Designing a minibinder against a bacterial DUF4920 domain-containing protein

The target is a DUF4920 domain-containing protein from bacteria.

Target sequence: MKKTMLAILFFVISISYIHAGNGNKYGKEITLKEKTKISSILADPQKYLGKTVLVEGTVVAVCEKRGCWMELASDEKFQKIKIKVKDGEIVFPLEEAGKTALVEGTVYEIKMTKEQAIEAAKHEAEEHGTKFDPASVKGPVTLYQIKGLGAVIK

Starting binder sequence: DIIEIIINRQIRIVRRLIRRLERIAEEEEENGLSQQETVYILIMIWRLKRILRRLLRMRRRLRARNHGYDYEYDEYDYFDDFMYDILQ

All structures and all effects of mutations described here are inferred from computer predictions, not measured.

1. The first design makes two mutations in the binder's second helix, L42F and W46K. Binder L42 rests against target V60 and F78, while W46 covers target A61, V62, L94 and A97 and hydrogen-bonds to the V62 backbone. The mutations are predicted to compromise affinity severely, and the starting design remains the running best. The binder can no longer be placed reliably. Lysine probably suits the largely nonpolar tryptophan site poorly, and a rigid phenylalanine may crowd the leucine's space.

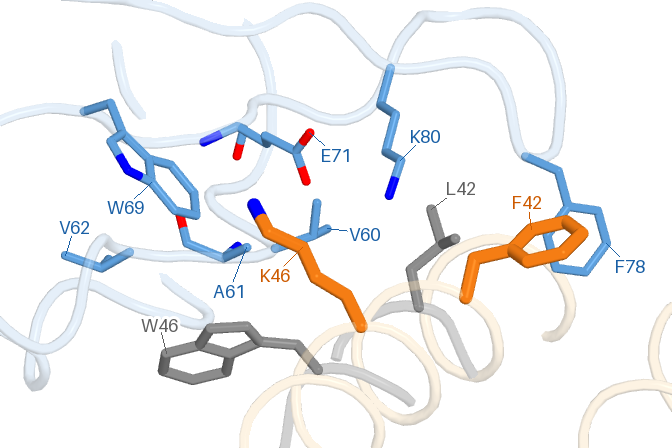
W46K and L42F laid onto the earlier pose, with old side chains in gray, new ones in orange, and target residues including V60, A61, V62 and F78 in blue. Dashes in these pictures mark polar contacts in a single prediction; the text follows the consensus of the predictions, so the two can differ.

2. The next design combines V39L and D80N. Binder V39, in the second helix, touches target T58, and binder D80, in the third, grazes target W69. Relative to the running best, this variant reduces predicted binding. L39 still meets target T58 and N80 hydrogen-bonds to target H123, but binder R50 loses its salt bridge to target E64. This and other lost contacts may outweigh the gains.

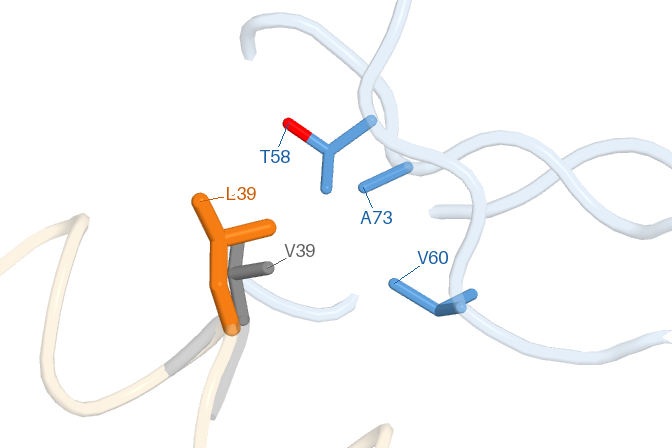
V39L beside target T58, V60 and A73.

3. A25F and T38I enlarge residues in the binder's first and second helices. Both original side chains touch target F78, and T38 also meets target K77. Should the binder carry this pair, its affinity is expected to fall. The new residues keep those partners, but the binder shifts, and its L33 and I41 come away from target F78. The added bulk probably disturbs a close fit around that ring.

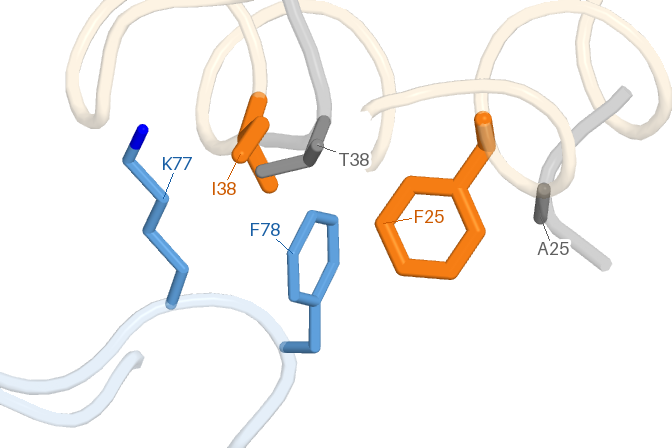
A25F and T38I with target K77 and F78.

4. T38L is paired with F79L. Binder T38 lies against target K77 and F78, and binder F79, in the third helix, against target A120 and H123. For predicted binding, the pair is very harmful, and no dependable arrangement of the complex emerges. Crowding at position 38 would fit the previous result, although removing the aromatic ring at 79 could also contribute.

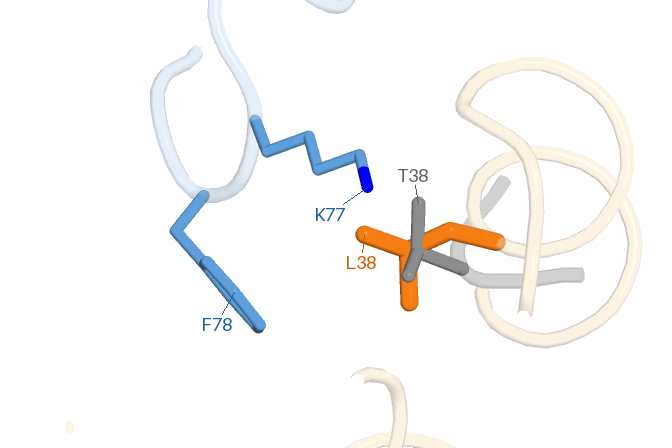
T38L near target K77 and F78.

5. A25F now accompanies L87M. Binder A25 contacts target F78, and L87, near the binder's C terminus, contacts target I110. The mutations compromise modelled affinity. M87 reaches target K84 as well as I110, and F25 still touches target F78, but binder I41 and L42 no longer do. Both designs containing F25 strip other contacts from this ring, suggesting that a large residue at 25 obstructs its neighbours.

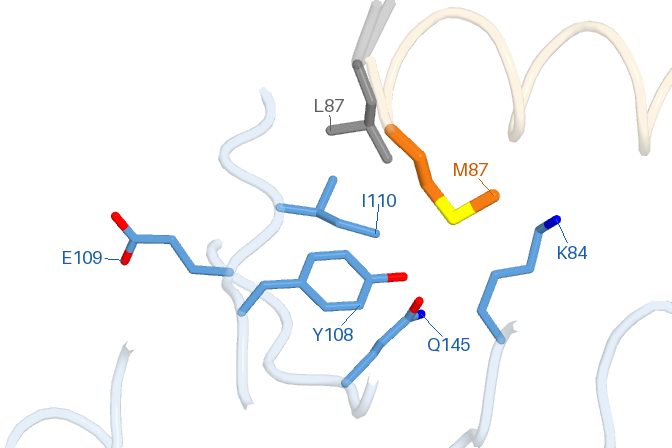
L87M among target residues including K84, Y108 and I110.

6. This design carries L33A and Y76N. L33, in the loop between the binder's first two helices, leans on target F78 and makes a backbone hydrogen bond to target K77. Binder Y76 touches target E127. The variant's computed effect is to reduce binding. A33 keeps the hydrogen bond, which needs no particular side chain, but loses target F78, while N76 finds no stable partner and the binder shifts. Both replacements seem too short to supply the original packing.

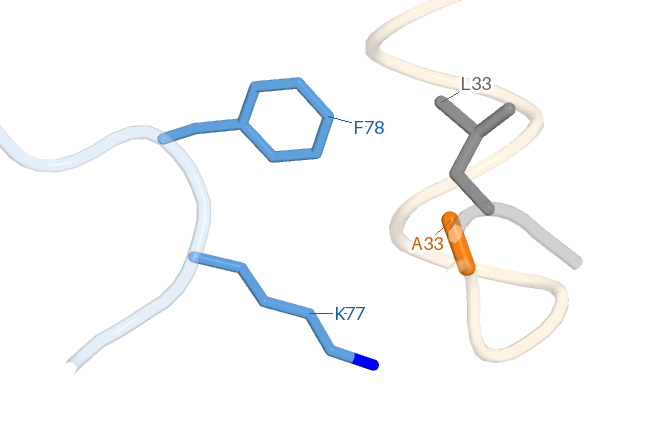
L33A beside target K77 and F78.

7. L42V and Y76Q replace the binder leucine that meets target V60 and F78 and the tyrosine that meets target E127. With these mutations, affinity is predicted to fall sharply. The binder's position becomes too uncertain for new contacts to be read. Valine may be too short to span the two target residues, and it favors helices less than leucine does, but its effect cannot be separated from that of Y76Q.

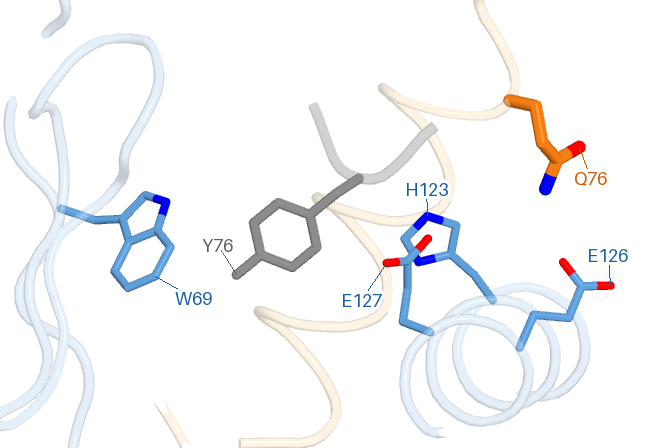
Y76Q laid onto the earlier pose, with target W69, H123, E126 and E127.

8. R15N and L42N introduce two asparagines. R15, in the binder's first helix, only brushes target E126, H128 and G129, whereas binder L42 sits on target V60 and F78. For binding, the pair is predicted to be highly damaging, and again no reliable complex results. A short polar amide at 42 is a likely cause, since it is a poor match for two hydrophobic partners.

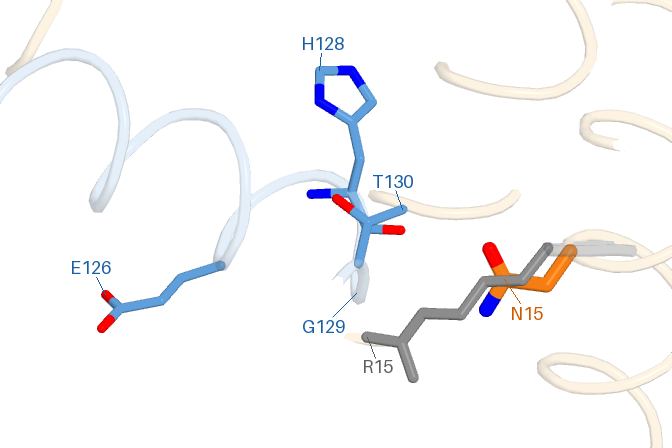
R15N with target E126, H128, G129 and T130.

9. E29N comes with L42M. Binder E29, in the first helix, has no consistent target contact, and L42 touches target V60 and F78. These mutations boost predicted affinity, and the design becomes the running best. M42 keeps both partners and adds target A73, while N29 stays free. Binder L52 and R53 also gain packing against target H128 and E127, respectively. Methionine is the likelier contributor, as its flexible, unbranched, nonpolar chain may fit where phenylalanine, valine and asparagine do not.

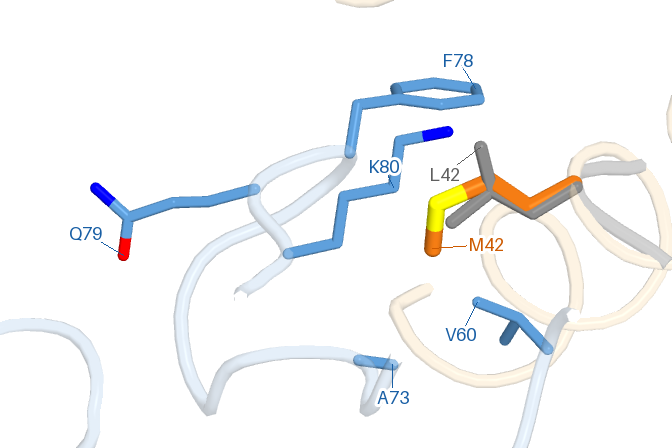
L42M among target V60, A73, F78, Q79 and K80.

10. R53H and M83Q are added to the new running best. Binder R53, in the second helix, forms a salt bridge with target E64 and lies against E127, while binder M83 skims target M112 and A120. The variant does essentially nothing to predicted binding and is not kept. The binder shifts, leaving H53 in faint contact with target E127, and Q83 with target A120 and E124. The salt bridge appears dispensable, perhaps because other binder arginines lie nearby.

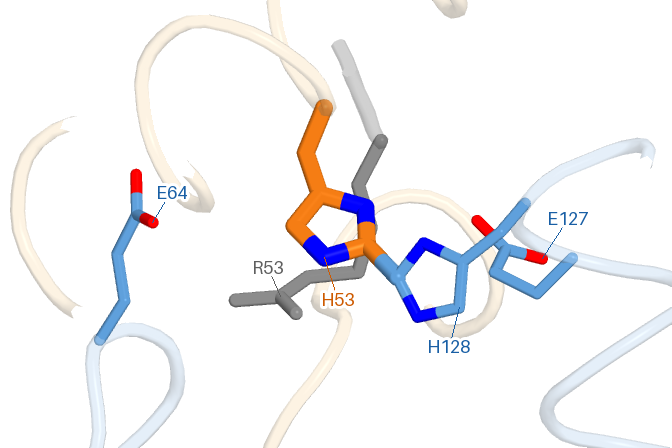
R53H near target E64, E127 and H128.

11. The next pair is E28N and I86L. Binder E28, in the first helix, touches target K77 and F78, and binder I86, in the third, just reaches target Q116. Should the binder carry both, its computed affinity holds steady, so the running best stands. N28 largely withdraws from its partners while L86 settles against target Q116. The changes may offset each other, or neither may matter much.

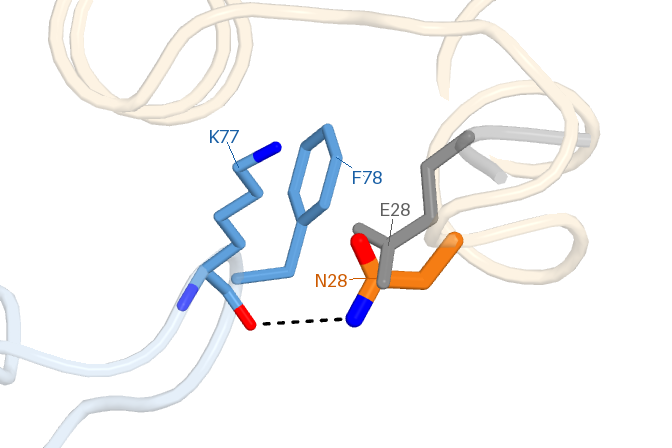
E28N beside target K77 and F78.

12. I43F and R53M both lie in the binder's second helix, where I43 touches target V60 and R53 engages target E64 and E127. For modelled binding, the combination is very harmful. F43 extends to target A97 and G98, and M53 only grazes target E127. The binder moves, and its W46 loses the hydrogen bond to the target V62 backbone. Since position 53 tolerated histidine, displacement by the bulky F43 is a plausible explanation, though M53 may share the blame.

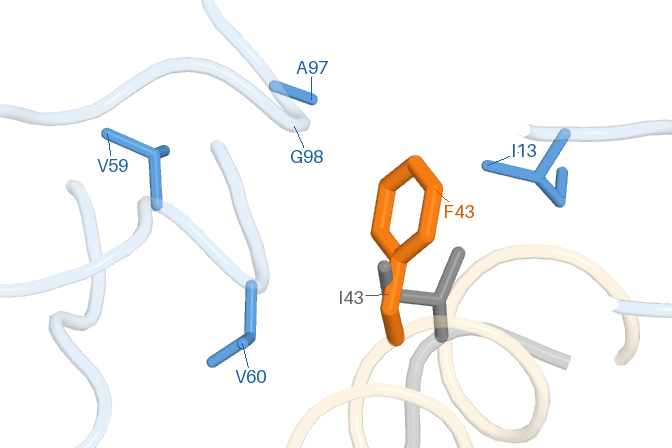
I43F with target residues including V59, V60, A97 and G98.

13. T38A shrinks the binder residue facing target K77 and F78, and I86Y enlarges one that lightly touches target Q116. The mutations boost predicted affinity, and both are carried forward. A38 retains both contacts, Y86 has no consistent partner, and binder D81 loses its salt bridge to target R66. The contacts alone do not explain the gain. Alanine may fit the tight space better and stabilize the helix, consistent with the poorer results for isoleucine and leucine.

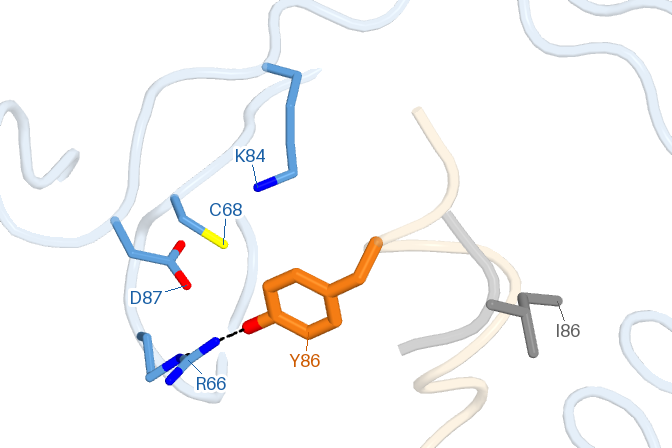
I86Y with target R66, C68, K84 and D87, the old binder laid onto the new pose.

14. R20Q and D81V remove charges from the binder's first and third helices. Neither original residue contacts the target steadily in the running best. The variant leaves predicted binding essentially unchanged and is set aside. Neither replacement finds a partner, and although the binder shifts and its L87 leaves target I110, that contact seems to contribute little.

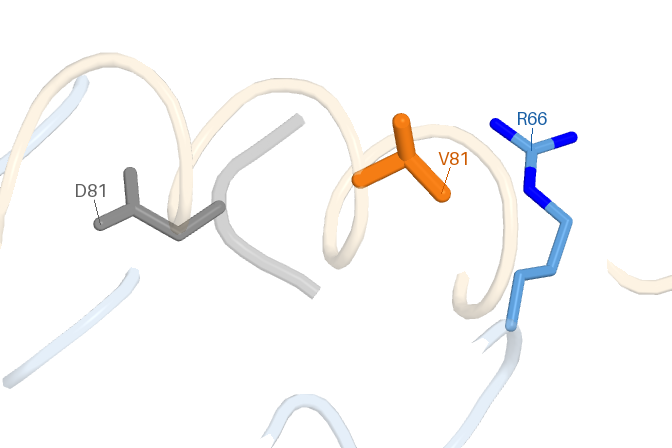
D81V near target R66, the old binder laid onto the new pose.

15. E28L and A38Y alter two binder residues that touch target F78, with A38 also meeting target K77. Should the binder carry them, its affinity is expected to drop steeply. Y38 keeps both partners, but L28 has none. Binder A25 and I41 lose target F78, and binder M42 loses target A73. The tyrosine probably wedges the surfaces apart, in keeping with the other enlargements at position 38.

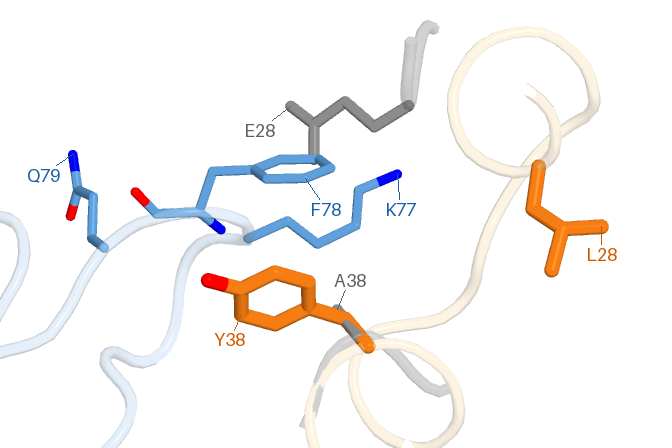
E28L and A38Y with target K77, F78 and Q79.

16. L33Y is combined with D81G. Binder L33 touches target F78 and hydrogen-bonds through its backbone to target K77, while binder D81 has no stable partner. For predicted binding, the pair is inconsequential, and the running best is unchanged. Y33 preserves both interactions and G81 makes none. As the binder shifts, its R54 loses a salt bridge to target E64 and its D85 gains one to target R66. The loop apparently has room for an aromatic ring, which supplies packing that alanine could not.

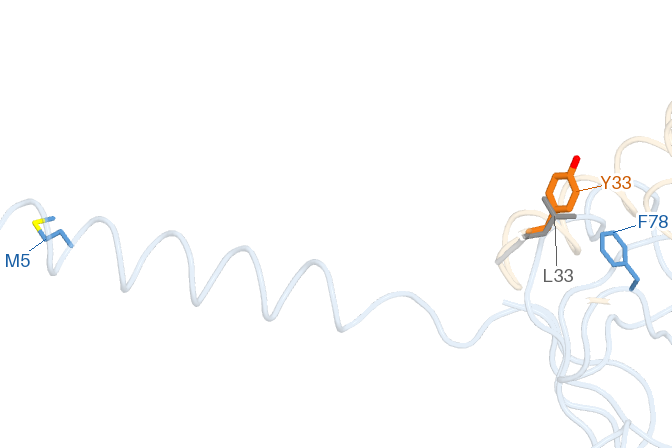
L33Y beside target M5 and F78.

17. R50M and L56V change the binder's second helix, where R50 forms a salt bridge with target E64 and L56 touches target H128. The mutations raise computed affinity, giving a new running best. M50 lies against target E64, and V56 contacts target E127, H128 and G129. Binder R57 now pairs with target E64, binder R15 reaches target T130, and binder R53 trades a salt bridge with target E127 for packing against H128. The smaller valine may let the helix sit closer, while R57 replaces the lost charge pairing.

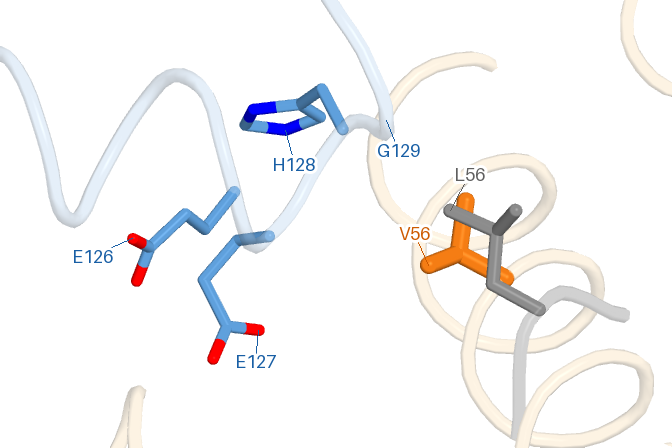
L56V with target E126, E127, H128 and G129.

18. W46D and K49A shorten two residues of the same helix. Binder W46 covers target A61, V62, L94 and A97 and hydrogen-bonds to the V62 backbone, and binder K49 rests on target H128. Relative to the running best, the variant reduces predicted binding. D46 retains only target A61, A49 scarcely reaches target H128, and binder M42 loses target A73. As with lysine earlier, a charged side chain probably cannot replace tryptophan's broad nonpolar face.

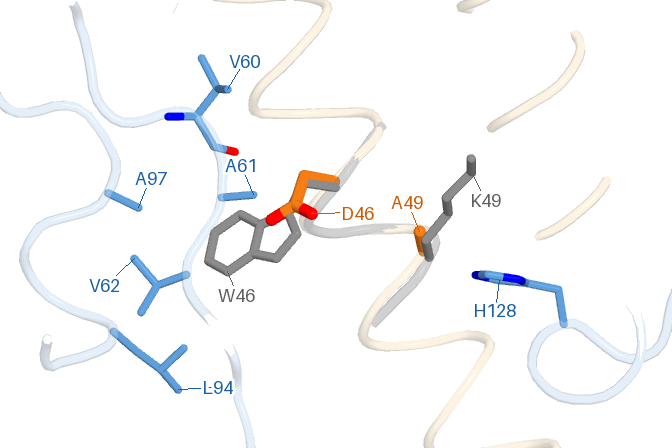
W46D and K49A with target V60, A61, V62, L94, A97 and H128.

The best design overall is design 17, which carries E29N, T38A, L42M, R50M, L56V and I86Y. It is predicted to bind far better than the starting design, and its interface is modelled with confidence.

Final binder sequence: DIIEIIINRQIRIVRRLIRRLERIAEEENENGLSQQEAVYIMIMIWRLKMILRRLVRMRRRLRARNHGYDYEYDEYDYFDDFMYDYLQ

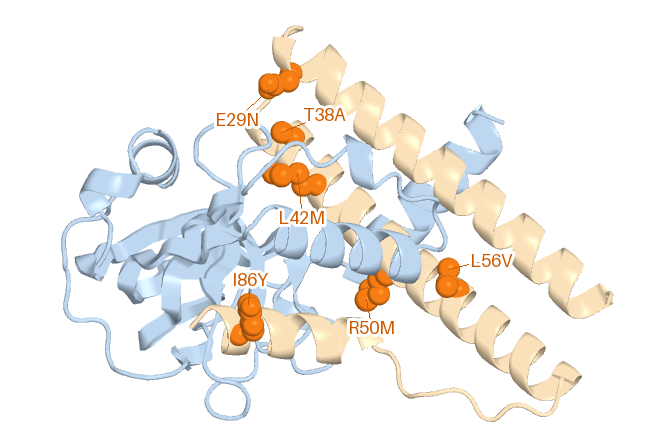
The final complex, with the target in pale blue, the binder in pale orange, and side chains that differ from the start as orange spheres.

Because the mutations come in pairs, the preferences of single positions remain inferences. The predictions favor a snug nonpolar enclosure for target F78, built from binder positions 25, 33, 38, 41 and 42. Alanine suits 25 and 38, whereas 33 does better with a substantial side chain such as leucine or tyrosine. Along the target strand from V60 to V62, they favor methionine at binder position 42, isoleucine at 43 and tryptophan at 46, which offers both packing and a hydrogen bond to the target backbone.

Farther along the second helix, the favored design has methionine at 50 and arginines at 53, 54 and 57 around target E64, with a compact valine at 56 against target E127 to G129. Binder positions 81, 83 and 86 appear more forgiving. The predictions argue against bulk at binder positions 25, 38 and probably 43, against short, polar or aromatic replacements at 42, and against a charged residue at 46.